Designing a minibinder against MinC

A tryptophan in a loop near the end of the chain marks one edge of this binding site on MinC, a probable septum site-determining protein from Bacillota. Beside it lie strands and loops rich in hydrophobic side chains, with charged residues around the rim. The structures and outcomes here are all computed, so treat them as plausible predictions that no experiment has checked.

Target sequence: MTHSLINFKGRKDGISIYIEEGSFQAIKDQLDIKIKNAGEFFKGAKVISIKGQKLTVEEVEELKEIIKNKYRMTIEDNEQEQEENKMEDIDPDLEAVPFIGIHEGSTKFIKTTVRSGQIIEYDGNVVVIGDINPGGMVVAKGNIVVLGSLRGIANAGSDGNRESIVAAFSLQPTQLRIADVIARKPDEDIQAPKWPEIARVYKDAVIIEPYLLKK

Starting binder: GLTREELERMMRNFLEFVPIFEELLEIAEENEELRAFLIAMIEIFEDMIEEFREIEDPEELEEAMEDDMEEFREVQRRFLERVREEEEEER

Here is the predicted structure of the unmutated complex.
């Protein structure tokens, strides 16, 4: 059981970093791991806020230096330290009704393309109105719906929910993960899909052509 | 070109998108532009379903569905342009 102490969440003008209660050293350790795993995608990204519970000014400045110097991100100068999370206030107009069709949870709409170096993380469903380009990444606790081309990385059901889906108008991911099941780009001889597709877990594998395989 | 069987599989995937859009429409209850976008997408899906039912020839059906996908992209492009214009007005 690994509790996530630091979360990156995508916004229309950058990335917000949310810090949960925990030791400062544990928070730094998780930051290092997160950037090591997706560091190339973070390079050049803009951090618009760092929000968290009970960090001292000194601790916030140390995190800012790590983010700027070690991981090559930029930070807005109007950042403020906040007590406690803001999960219920992220975008109340777009999160009034849980997404019930496939999985419960609040839903975040990203009304732009997720570009190389951008990472969206959200503790719910993510709907991208646009594309996810190579080098872009979306991590969602729930479902991921891309109303466009998914060419980057999508990680749905990030807390282990295998019933999560990844749907796209063109599903061409560099990496696709649902819960603990990973799929990589299918055969390179296959033409880019022209039509919407849905990826699901079926019998311990991610399938892209759904359960219609049975006659 | 795609076979009729491949088109049928694709249409079933489209059908699974309809309830997704309907739930998104409920989430977007107070966002008129997002609702208009989602309604337009649902209407395009409904057109695809009608074409699948009425067109027997796989090549003709594929062409019609490609036209519908171009309409999806155009509707999305117009929506994203309006989003950018609103952000510029706020600045």

The binder has 91 residues and three helices. Helix 1 reaches from the target's tryptophan, W195, across F169 to F109. Helix 2 meets the middle of that surface, and helix 3 runs back from W195 to K111. Each variant is compared with its parent, the best design so far. Replacements are always in the binder.

Variant 1. True or false: M10V/L24F binds less tightly than its parent. Prediction: false; binding is roughly equal. Both positions are in helix 1. V10 keeps the methionine's contact with target W195 and adds L212, while F24 keeps target F109 and V127 and adds I102. The binder shifts, and both hydrophobic replacements seem tolerated, at least together. The parent stays.

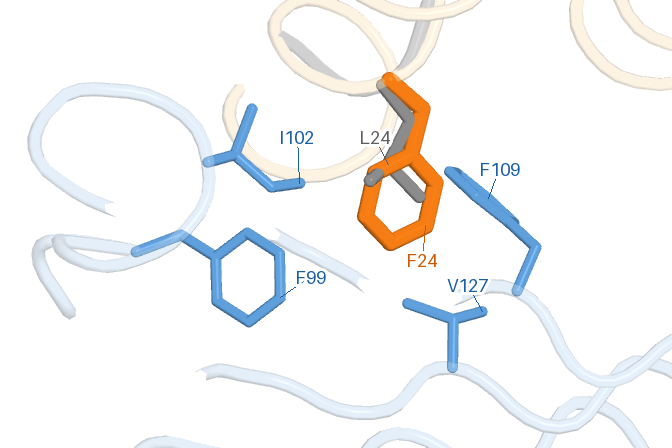
L24F, with the old side chain in gray, the new one in orange and target F99, I102, F109 and V127 in blue. In every panel, a dashed line is a polar contact in that particular model; the text follows the consensus of the predictions, so the two can differ.

Variant 2. A quick check on F17H/E87Q: gain, loss or wash? Prediction: a large loss. F17, in helix 1, nestles among target A167, F169, P196, E197 and I198. The smaller, more polar histidine leaves all of them, meeting F99 and Y211 as the binder moves. Position 87 in helix 3 has no lasting contact either way, so F17H is the likelier cause, though the pair cannot prove it. The parent stays.

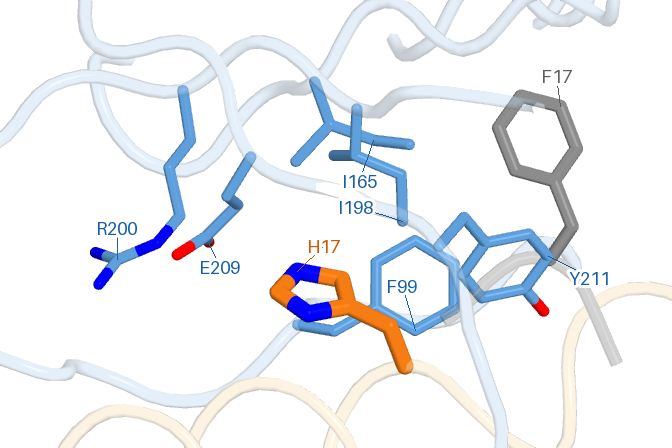
F17H with target F99, I198 and Y211.

Variant 3. What would you expect E23R to do to binding strength? Prediction: probably nothing. The helix 1 glutamate lies against target G101. Arginine reverses the charge, rests on I102 and forms a salt bridge with E104. That pairing brings no clear benefit, perhaps because water competes for charges at the rim. The parent stays.

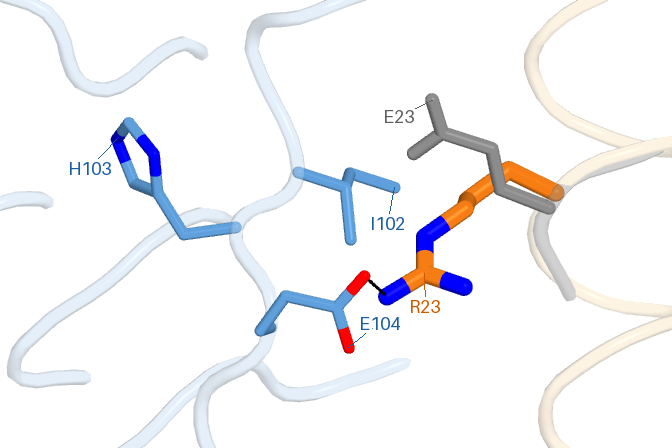
E23R with target I102, H103 and E104.

Variant 4. After L38F/F79Y, does binding go down? Prediction: no, it goes up. L38 in helix 2 has no persistent contact, but phenylalanine reaches target F109 and L147. In helix 3, Y79 stays against target I129 and adds a hydrogen bond to K111, which its new hydroxyl makes possible. Either replacement could explain the gain, and both are carried forward in the new parent.

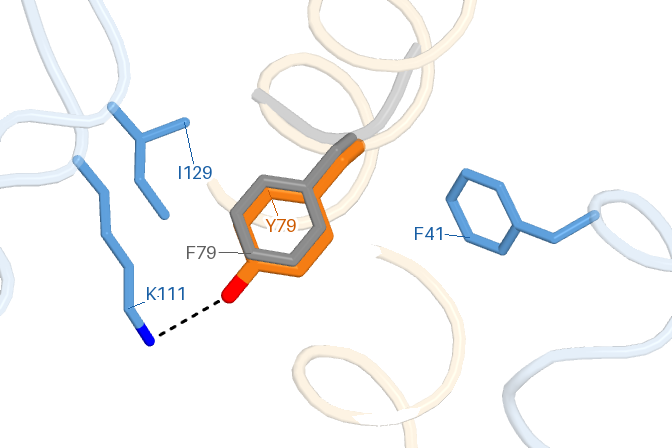
F79Y with target F41, K111 and I129.

Variant 5. True or false: E23N binds less tightly than its parent. Prediction: false; the two are about level. E23 now touches target F99 and I102, whereas the shorter, neutral asparagine touches G101 and I102. Binder E16 also loses a hydrogen bond to the backbone of target Y211. Position 23 seems not to need a negative charge here. The parent stays.

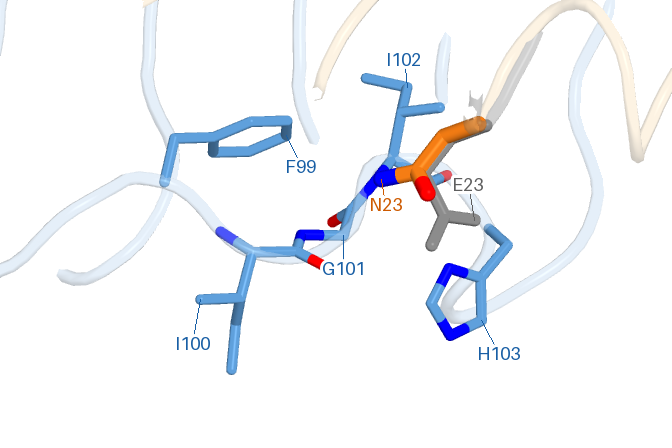
E23N with target F99, G101 and I102.

Variant 6. Is I20W a gain, a loss or a wash? Prediction: a loss. I20 in helix 1 sits against target F99 and V145. Tryptophan keeps both and adds G101 and I102, but the binder shifts, with L15 leaving target L94 and E16 leaving P210 and Y211. The bulky ring probably wins local contact at the expense of the wider fit. The parent stays.

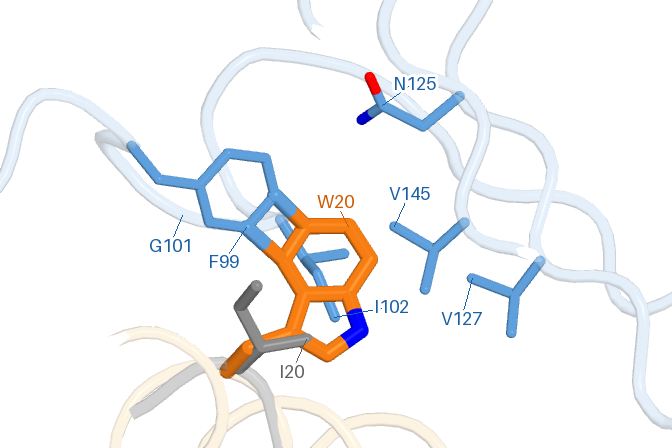
I20W with target F99, G101, I102 and V145.

Variant 7. How would you expect E16G/E33T to affect binding? Prediction: it probably weakens it. E16 in helix 1 lies against target V97, I198 and P210, pairs with R200 and hydrogen bonds to the backbone of Y211. Glycine only grazes I198, and it also tends to destabilize helices. Position 33 in helix 2 stays off the target, so suspicion falls on E16G, although it is not tested alone. The parent stays.

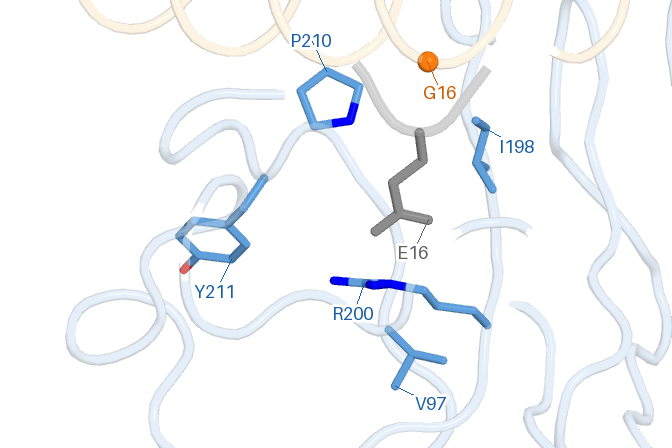
E16G with target I198, R200, P210 and Y211.

Variant 8. Does binding drop with R53N/L80F? Prediction: yes, sharply. R53 in helix 2 forms a salt bridge with target D91, which asparagine gives up. In helix 3, L80 touches target K111 and I129, while F80 trades K111 for G130. Binder M69 also leaves target F169. This variant cannot divide the damage between its two replacements. The parent stays.

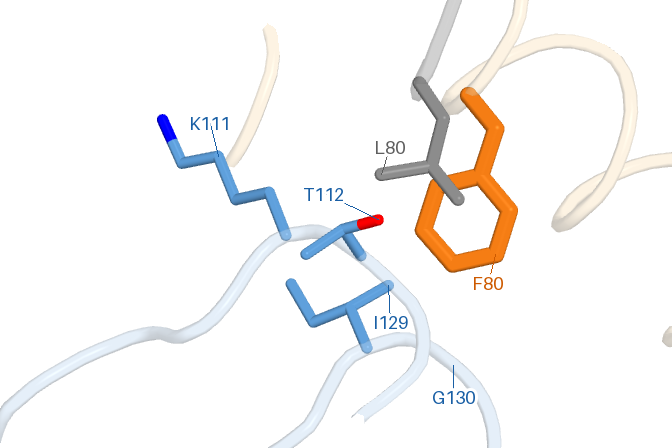
L80F with target K111, I129 and G130.

Variant 9. True or false: Q76R binds less tightly than its parent. Prediction: false; it binds more tightly. The helix 3 glutamine rests on target I129 and hydrogen bonds to the backbones of G130 and L147. Arginine keeps I129 and the L147 bond, lies against G130 and forms a salt bridge with D131. Its length and positive charge appear to suit this acidic loop. Q76R joins the parent.

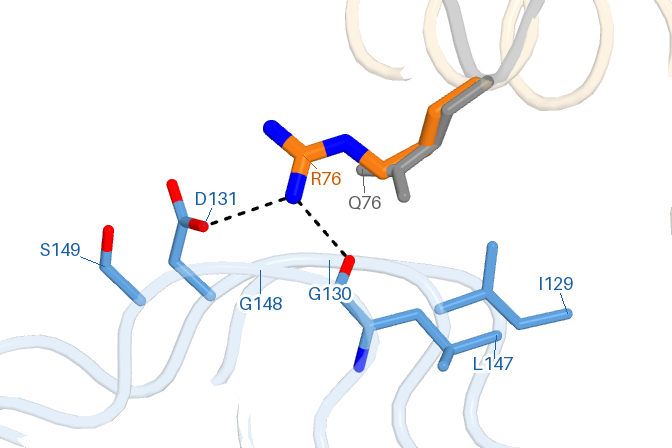
Q76R with target I129, G130, D131 and L147.

Variant 10. Gain, loss or wash for E23R/Y79L? Prediction: a loss. In this parent, E23 touches target F99, I102 and H103 and hydrogen bonds to the backbones of the latter two. Arginine retains only a contact with I102. L79 keeps target I129 but loses K111, hydrogen bond included. E23R was neutral earlier, which points toward Y79L, but E23 now has more to lose, so either may contribute. The parent stays.

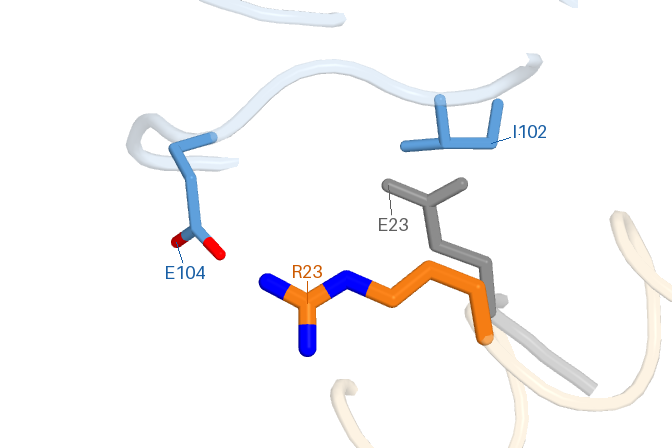
E23R with target I102 and E104.

Variant 11. What should I20F do to binding strength? Prediction: probably weaken it. Isoleucine touches target F99 in this parent, while phenylalanine meets V145 instead. The binder shifts, and its M69 loses target P196. As with tryptophan, an aromatic ring seems to fit here less well than the compact, branched side chain. The parent stays.

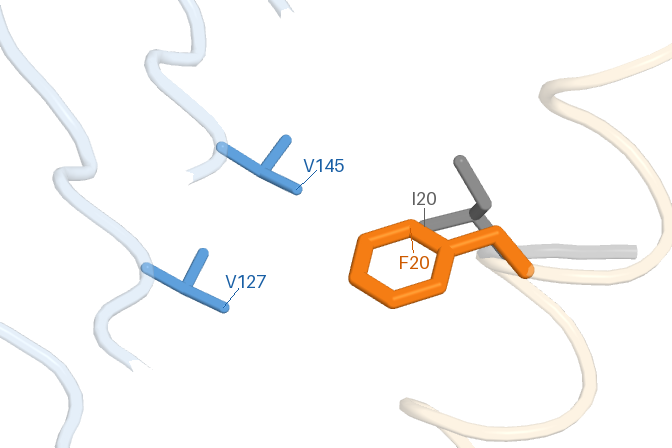
I20F with target V127 and V145.

Variant 12. Does I20V/D57Y lower binding? Prediction: yes, by a large margin. Valine shortens the side chain that meets target F99, and tyrosine replaces a loop aspartate with no regular target contact. The model cannot place this variant with confidence, so there are no reliable new contacts to explain the result or single out a replacement. The parent stays.

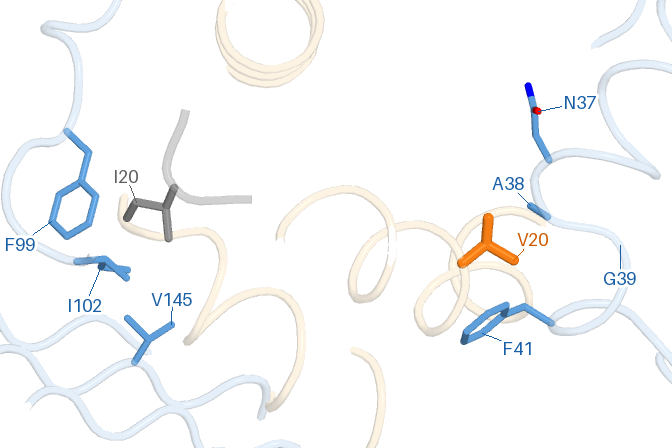
I20V, laid onto the parent's pose, with target F99, I102 and V145.

Variant 13. True or false: L80F alone binds less tightly than its parent. Prediction: true, and much less tightly. Phenylalanine keeps the leucine's contacts with target K111 and I129 and adds T112, so the contacts do not explain the drop. The rigid ring may push helix 3 out of its preferred position. This also suggests that L80F contributed to the loss in variant 8. The parent stays.

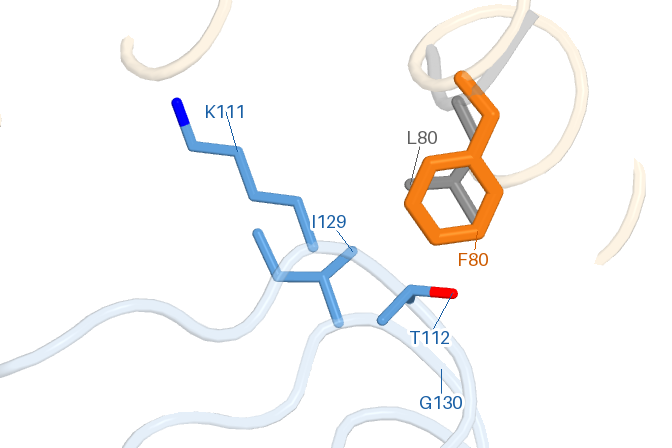
L80F with target K111, T112 and I129.

Variant 14. Where does F72Q land: gain, loss or wash? Prediction: a gain. F72 in helix 3 touches target L147 and F169, and glutamine keeps only F169. As the binder adjusts, its M41 gains contact with F169 and its E23 leaves F99. A slimmer, more flexible side chain may let the neighbors settle better, though the contacts give no clear reason. F72Q joins the parent.

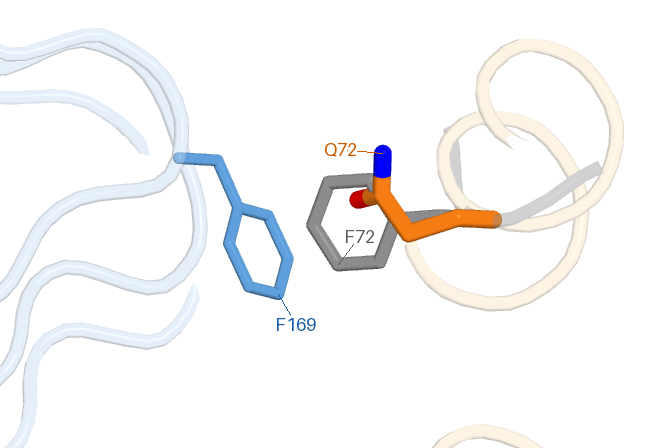
F72Q with target F169.

Variant 15. What effect would you expect from V18L/F21Y? Prediction: probably much weaker binding. Both sit in helix 1. Position 18 stays clear of the target, and Y21 touches target L147 and F169 just as F21 does. However, binder F45 and Q72 both lose F169, and F45 loses P196 too. A hydroxyl may be unwelcome in this hydrophobic patch, or the larger leucine may disturb the binder's own packing. The parent stays.

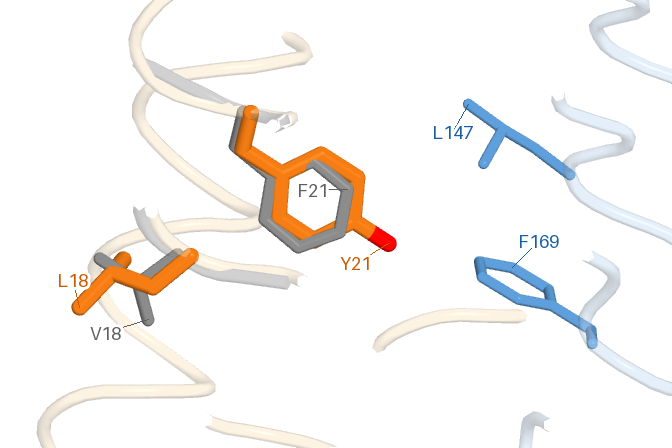
V18L/F21Y with target L147 and F169.

Variant 16. With E16S, does binding go down? Prediction: yes, it does. Glutamate rests on target I198 and forms a salt bridge with R200. Serine, short and uncharged, loses the bridge and only brushes A96, V97 and I198. Together with the glycine result, this suggests that position 16 benefits from reach and negative charge. The parent stays.

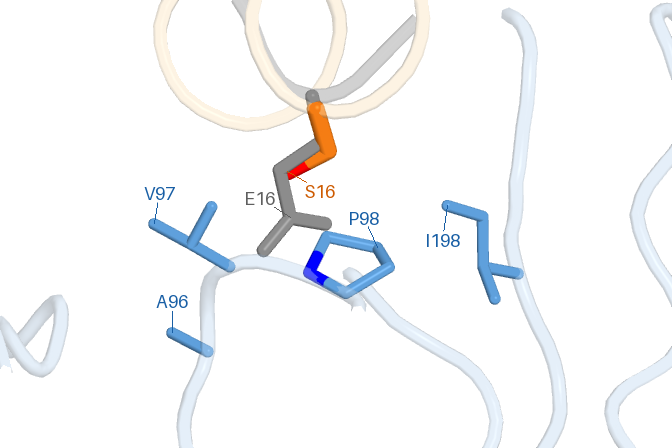
E16S with target A96, V97 and I198.

Variant 17. True or false: F17N binds less tightly than its parent. Prediction: true, by a wide margin. A small polar amide replaces the ring seated among target A167, F169, P196, E197 and I198, and the model finds no dependable placement for the binder. As the histidine variant hinted, this pocket seems to need a large hydrophobic side chain. The parent stays.

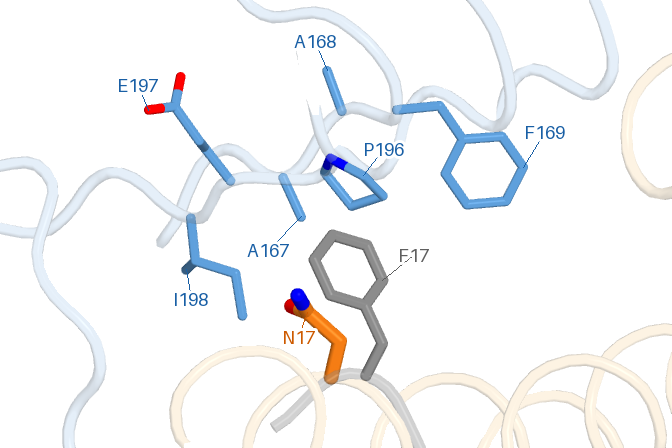
F17N, laid onto the parent's pose, with target A167, F169, P196 and I198.

The best design is variant 14, which carries L38F/F72Q/Q76R/F79Y. It is predicted to bind far better than the starting binder, and its interface is modelled with confidence.

Final binder: GLTREELERMMRNFLEFVPIFEELLEIAEENEELRAFFIAMIEIFEDMIEEFREIEDPEELEEAMEDDMEEQREVRRRYLERVREEEEEER

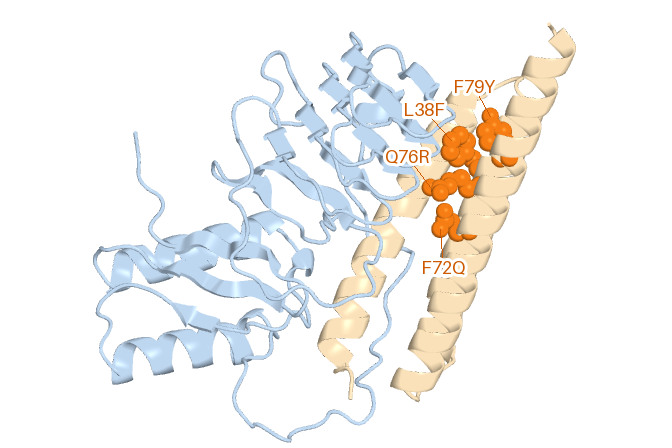
The final complex, with the target in pale blue, the binder in pale orange and the side chains that differ from the start as orange spheres.

So what does MinC want from a binder? The predictions favor a hydrophobic center, with binder F17 in the pocket beside target F169 and P196, and binder F21 on L147 and F169. Binder M10, F14, M65 and M69 cover target W195, while L24, F37 and F38 cover the strands around F109, I129 and L147. The case for F38, and for Y79 beside target K111, rests on their joint gain.

At the rim, the predictions favor long charged side chains in two places: binder E16 opposite target R200, and binder R76 opposite D131. Position 23 is more forgiving, and position 72 does better with glutamine than with phenylalanine. They argue against polar residues at 17, short ones at 16, aromatic rings in place of I20 or L80, and the V18L/F21Y pair. On this surface, a larger side chain that touches more of the target is often still predicted to fit worse.